Biochemist: The target is the protein component of bacterial ribonuclease P: MNPLKGNKKIDFLFEKGVRFSSEFVRCVFLKQETDELFYVVSVPKKSFPRAVDRNKIKRRLREILRKNDGVFKKNGFGWYMIIYTHSSFVDFDLLDKDVCSLFKK

The starting nanobody is: QVQLVESGGGPVEAGGSLRLSCAASGRTFSNMPMAWFRQAPGKEREFLSVLDLFDGSTSIADSVKGRFTMSRDPAKITVYLQMNGLKPEDTAVYYCAASRQWRSGGAPRPEDYDDWGQGTQVTVSS

Numbering runs sequentially along each chain, not by an antibody scheme. Where is the site?

Structural biologist: It spans the target's Phe14 to Arg26, running from a helix into strands and loops, plus Pro44, Ile83, Thr85, Lys104 and Lys105. Every structure and outcome here is computed, with no affinity measurement behind it. The starting nanobody, our first incumbent, has no reliable placement on the target.

Biochemist: Would Phe54Arg, in CDR2, count as affinity maturation?

Structural biologist: No, it erodes predicted affinity. Neither version docks convincingly, though extra positive charge may be unwelcome on so basic a target.

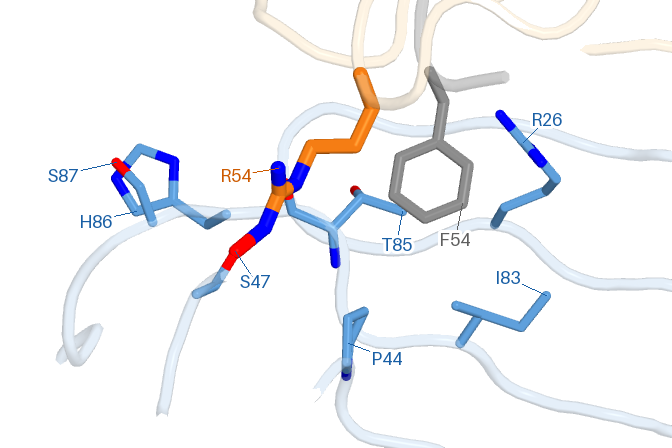
Phe54Arg near target Arg26, Pro44, Ile83 and Thr85, with the old side chain gray, the new one orange and target residues blue. These views use one predicted model apiece and draw its polar contacts as dashes; the text follows the consensus of the predictions, so the two can differ.

Biochemist: If the incumbent acquires Tyr113Phe, in CDR3, which way does binding move?

Structural biologist: Probably nowhere; the prediction stays flat. Without its hydroxyl, the ring just grazes target Lys105, apparently too lightly to matter.

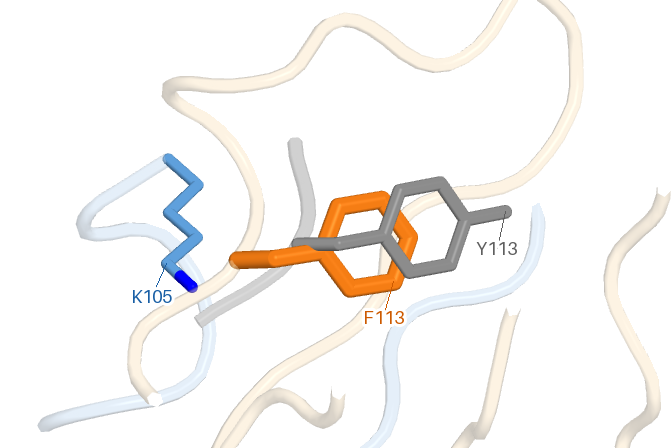
Tyr113Phe beside target Lys105.

Biochemist: I'm tempted to drop Asn31Leu, in CDR1. Would I miss a better binder?

Structural biologist: No, drop it; predicted binding declines. Leucine gives up an amide that can donate and accept hydrogen bonds, but with the pose still unsettled I can't name a lost partner.

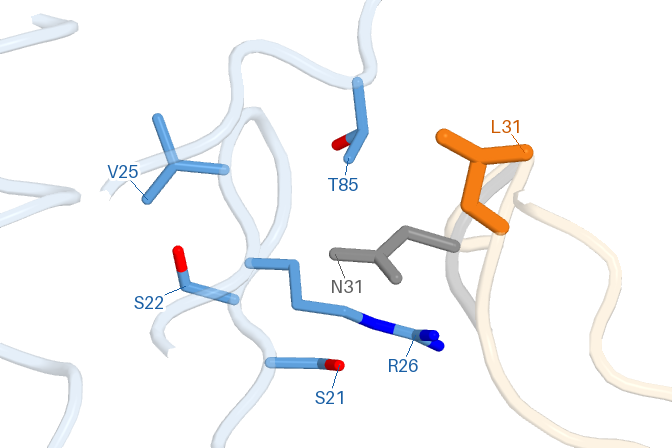
Asn31Leu with target Ser21, Ser22, Val25, Arg26 and Thr85.

Biochemist: Would Tyr113Asn mature affinity?

Structural biologist: No, modelled affinity stays flat. The asparagine finds no lasting target contact. Since an aromatic ring and a small amide fare alike, this position seems to contribute little.

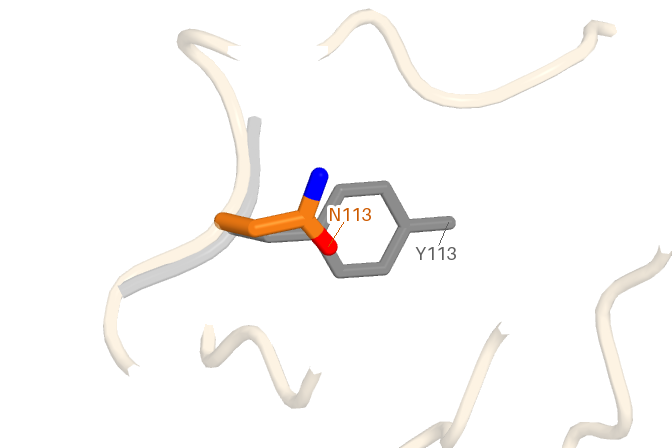
Tyr113Asn, with the old binder overlaid on the new pose and no target residue close enough to draw.

Biochemist: Suppose the incumbent takes Arg103Asn, in CDR3. Where does binding go?

Structural biologist: Downward, by prediction. Placement remains uncertain, so contacts offer no explanation, but simply removing a positive charge doesn't appear to help here.

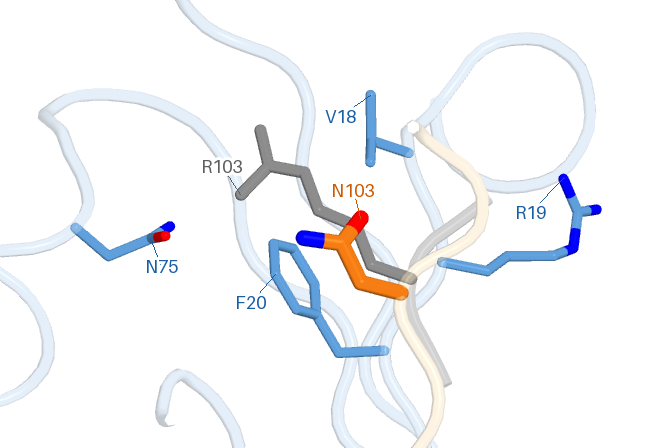
Arg103Asn near target Val18, Arg19 and Phe20.

Biochemist: Would leaving Phe54Asn off the panel cost me a better binder?

Structural biologist: No, it is expected to bind worse, again without a dependable pose. Asparagine is neutral, so added charge can't be the whole story at 54; losing the ring may matter.

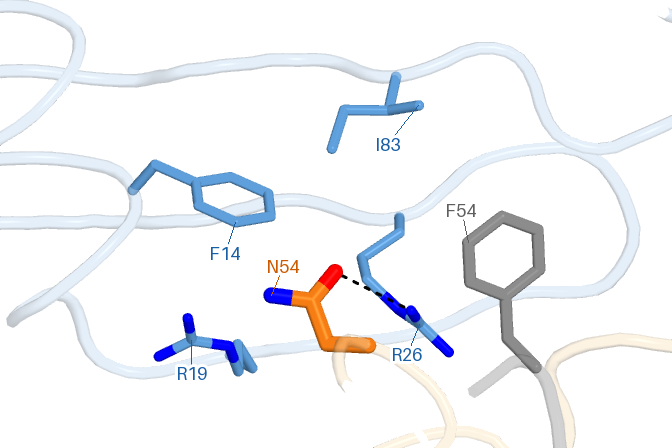
Phe54Asn near target Phe14, Arg19, Arg26 and Ile83, with the old binder overlaid on the new pose.

Biochemist: Is Asp112Val, in CDR3, an affinity-maturing mutation?

Structural biologist: No, computed affinity is about the same. The valine hydrogen-bonds to target Lys105, but through its backbone, which needs no particular side chain.

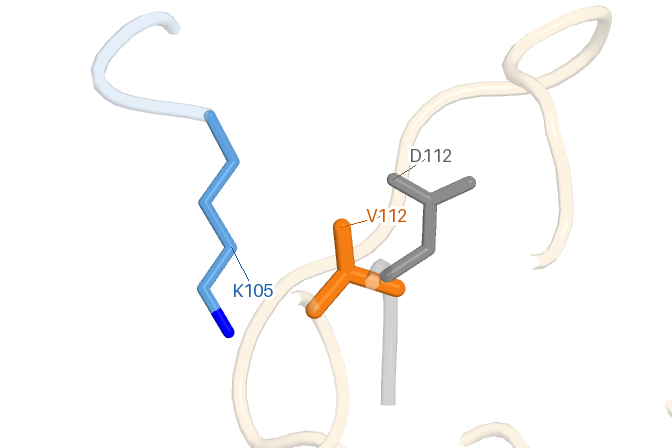
Asp112Val beside target Lys105.

Biochemist: Which direction would binding move with Phe29Arg, in CDR1?

Structural biologist: Most likely downward, the prediction says. A long, charged side chain replaces a hydrophobic one, and no trustworthy pose emerges to show why that hurts.

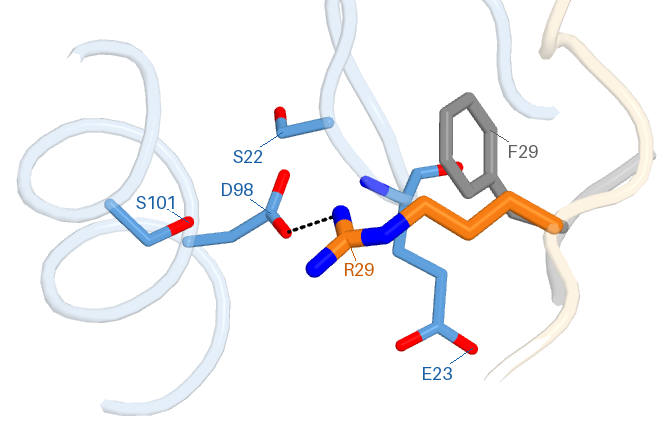
Phe29Arg near target Ser22, Glu23, Asp98 and Ser101, with the old binder overlaid on the new pose.

Biochemist: I'm inclined to skip Phe54Gln. Would I be missing anything?

Structural biologist: No, predicted binding falls, and the docking stays unresolved. Arginine, asparagine and glutamine all trail phenylalanine, suggesting that this position prefers a hydrophobic side chain.

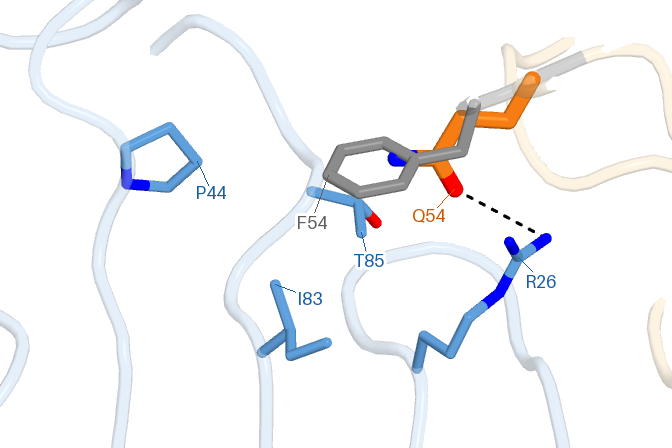
Phe54Gln with target Arg26, Pro44, Ile83 and Thr85.

Biochemist: Would Asp52Lys, in CDR2, qualify as maturation?

Structural biologist: No, it lowers modelled affinity. Trading an acid for a base plausibly suits this lysine- and arginine-rich target poorly, though neither pose is firm enough to confirm that.

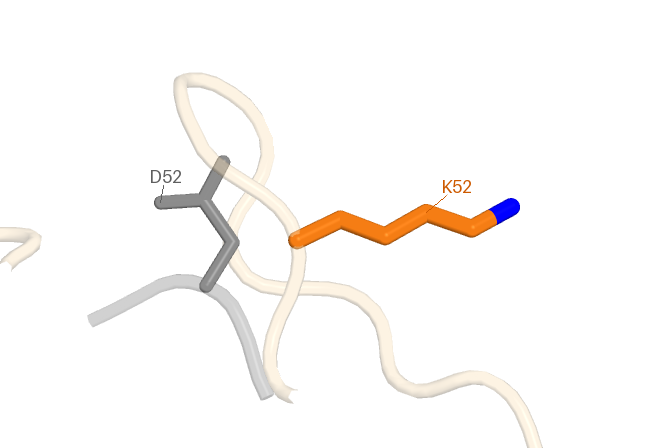
Asp52Lys, with the old binder overlaid on the new pose and no target residue within drawing range.

Biochemist: And if the incumbent gains Arg27Tyr, in CDR1?

Structural biologist: Binding is expected to move downward. The nanobody still finds no definite placement, so the cause is unclear. The incumbent remains the starting sequence.

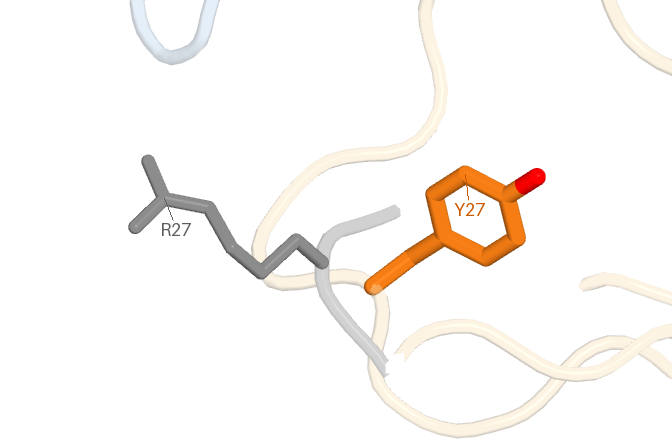
Arg27Tyr, with the old binder overlaid on the new pose and no target residue near enough to show.

Biochemist: I'm tempted to drop Phe29Val. Would that mean missing a better binder?

Structural biologist: Yes, keep it; it is predicted to bind far better and becomes the incumbent. A defined pose now appears, yet Val29 itself has no consistent target contact. I infer an indirect effect: a compact hydrophobic residue may let CDR1 adopt a shape that neither bulky phenylalanine nor charged arginine supports.

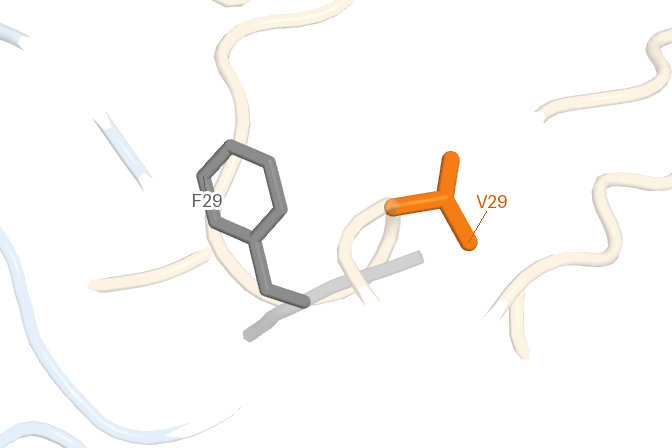
Phe29Val, with the old binder overlaid on the new pose and no target residue close enough to draw.

Biochemist: On that background, would Asp52Glu mature affinity?

Structural biologist: No, it sharply erodes predicted affinity. In the incumbent, Asp52 forms a salt bridge with target Arg26; with glutamate, the whole pose becomes uncertain. The charge is unchanged, so one extra methylene probably misplaces the carboxylate. Together with the earlier lysine result, that suggests both charge and reach matter.

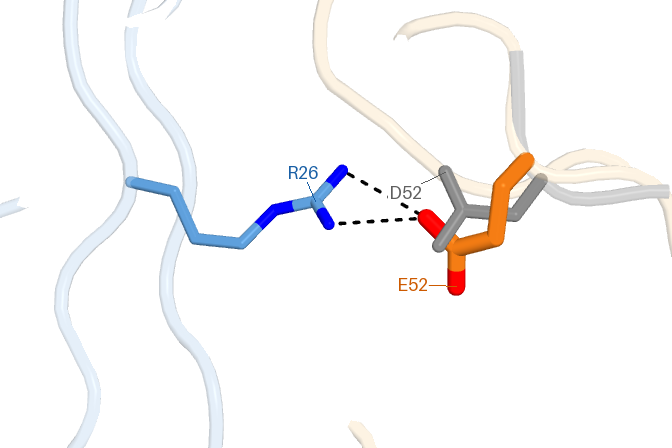
Asp52Glu beside target Arg26.

Biochemist: If the incumbent acquires Asn31Gly, where does binding head?

Structural biologist: Downward, according to the prediction. Asn31 is a hub. Its side chain hydrogen-bonds to target Thr85 and the backbone of target Ser22 and Val25, its own backbone bonds to target Ser21 and Arg26, and it rests against Ser21 and Thr85. Glycine keeps only the backbone bond to Arg26.

The pose also shifts. The nanobody's Arg27 and Thr28 lose their packing against target Glu23 and Ser22, respectively, and its Arg100 loses a backbone bond with target Ser21. New contacts form, including a salt bridge from nanobody Asp55 to target Arg26, but apparently don't compensate. Leucine also lost ground here, which points to the amide itself.

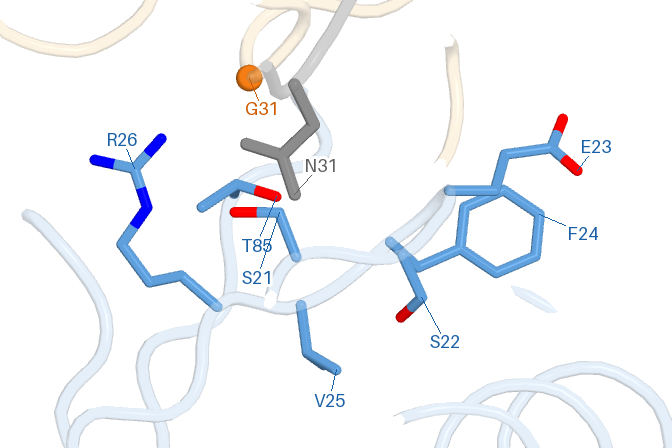
Asn31Gly with target Ser21 through Arg26 and Thr85.

Biochemist: Would cutting Asp114Trp, in CDR3, from the panel lose me a better binder?

Structural biologist: Yes, keep it; modelled binding improves, and it joins Val29 in the incumbent. The contacts don't explain why. Neither residue touches the target steadily, and the nanobody actually loses Arg27's salt bridge with target Glu23 and Asn31's packing against target Ser21. An effect on CDR3's shape is only a guess.

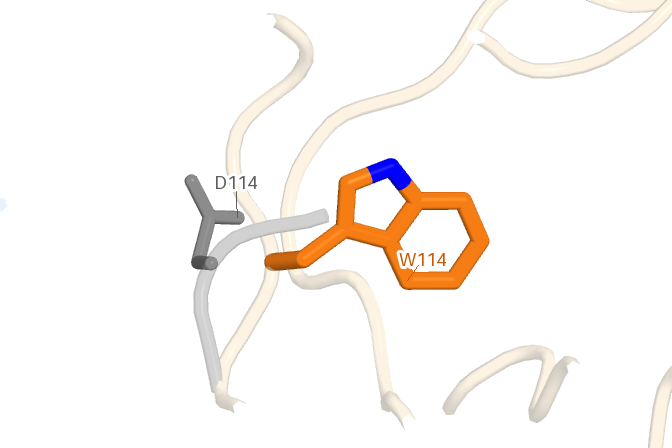
Asp114Trp, with no target residue close enough to draw.

Biochemist: Would Trp102Phe, also in CDR3, be affinity-maturing?

Structural biologist: No, predicted affinity drops steeply. Trp102 pairs backbone to backbone with target Arg19 and lies against Arg19, Phe20, Ser21 and Arg26 of that chain. Phenylalanine keeps the backbone bond and both arginine contacts but no longer reaches Phe20 or Ser21. Hydrogen bonds from nanobody Asn31 to target Arg26 and nanobody Ser104 to target Arg19 also disappear, while Trp114 picks up target Lys104 and Lys105. The broad indole seems necessary to cover this strand and keep neighbouring contacts in place.

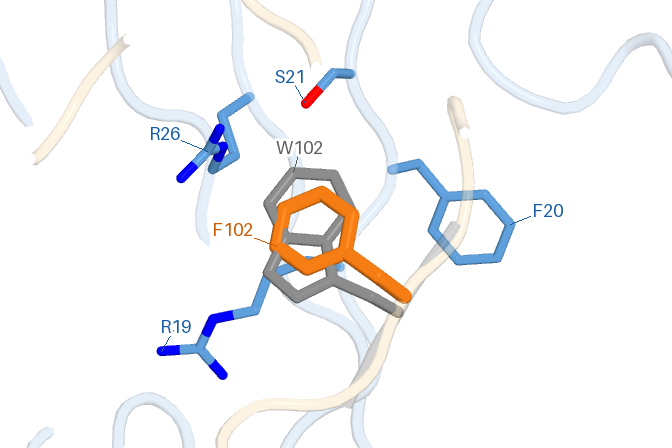
Trp102Phe with target Arg19, Phe20, Ser21 and Arg26.

Biochemist: Suppose the incumbent acquires Ser104Leu, in the same loop. Which way does binding move?

Structural biologist: Upward, by prediction, so this round's mutation is carried forward. Ser104 hydrogen-bonds to target Arg19 and the backbone of target Glu15. Leucine gives up both bonds and instead nestles against target Phe14 and Arg19, while nanobody Arg100 gains contact with target Lys105. Covering an aromatic ring, and presumably the arginine's aliphatic stem, may be worth more than polar bonds that water can also supply.

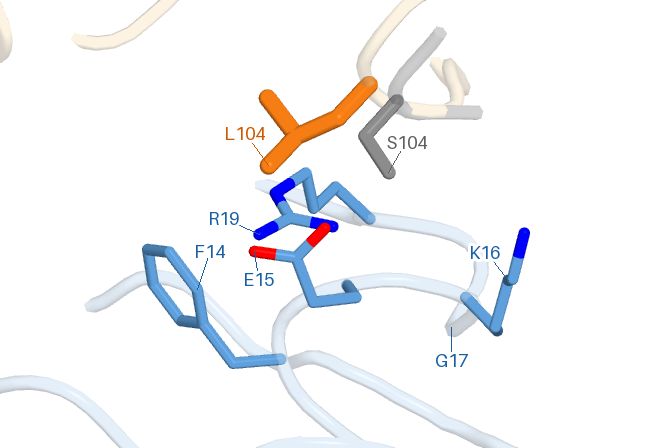
Ser104Leu with target Phe14, Glu15, Lys16, Gly17 and Arg19.

Biochemist: Which design comes out best overall?

Structural biologist: The one combining Phe29Val, Asp114Trp and Ser104Leu. It is predicted to bind far better than the start, with moderate confidence in its interface. Its sequence is: QVQLVESGGGPVEAGGSLRLSCAASGRTVSNMPMAWFRQAPGKEREFLSVLDLFDGSTSIADSVKGRFTMSRDPAKITVYLQMNGLKPEDTAVYYCAASRQWRLGGAPRPEDYWDWGQGTQVTVSS

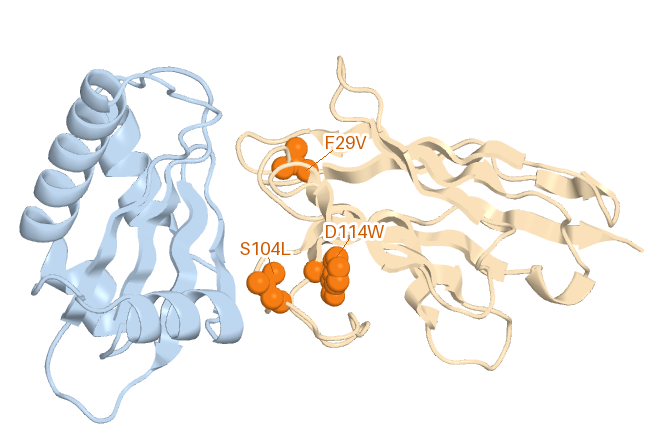
The final complex, with the target pale blue, the binder pale orange and the side chains that differ from the start as orange spheres.

Biochemist: So what does this target want from a binder?

Structural biologist: The predictions favor several side chains converging on target Arg26. Nanobody Asp52 supplies a short acid for the salt bridge, Asn31 an amide for the hydrogen-bond network, and Trp102 a large aromatic surface along the adjoining strand. Phe54 adds a hydrophobic ring against target Arg26, Pro44, Ile83 and Thr85, which may explain why polar replacements fared worse.

Toward the target's helix, they favor leucine at nanobody position 104, against target Phe14, and retaining Arg103, which bonds to the backbone of target Lys16 and leans on target Val18. Without steady contacts of their own, valine at nanobody position 29 and tryptophan at 114 are also preferred, while the mutations tried at 112 and 113 make little difference.

In the nanobody, the predictions argue against lengthening or reversing the acid at 52, removing the amide at 31, shrinking the ring at 102, making 54 polar, or putting arginine at 29 or tyrosine at 27. Even conservative swaps can be costly where the modelled fit is close.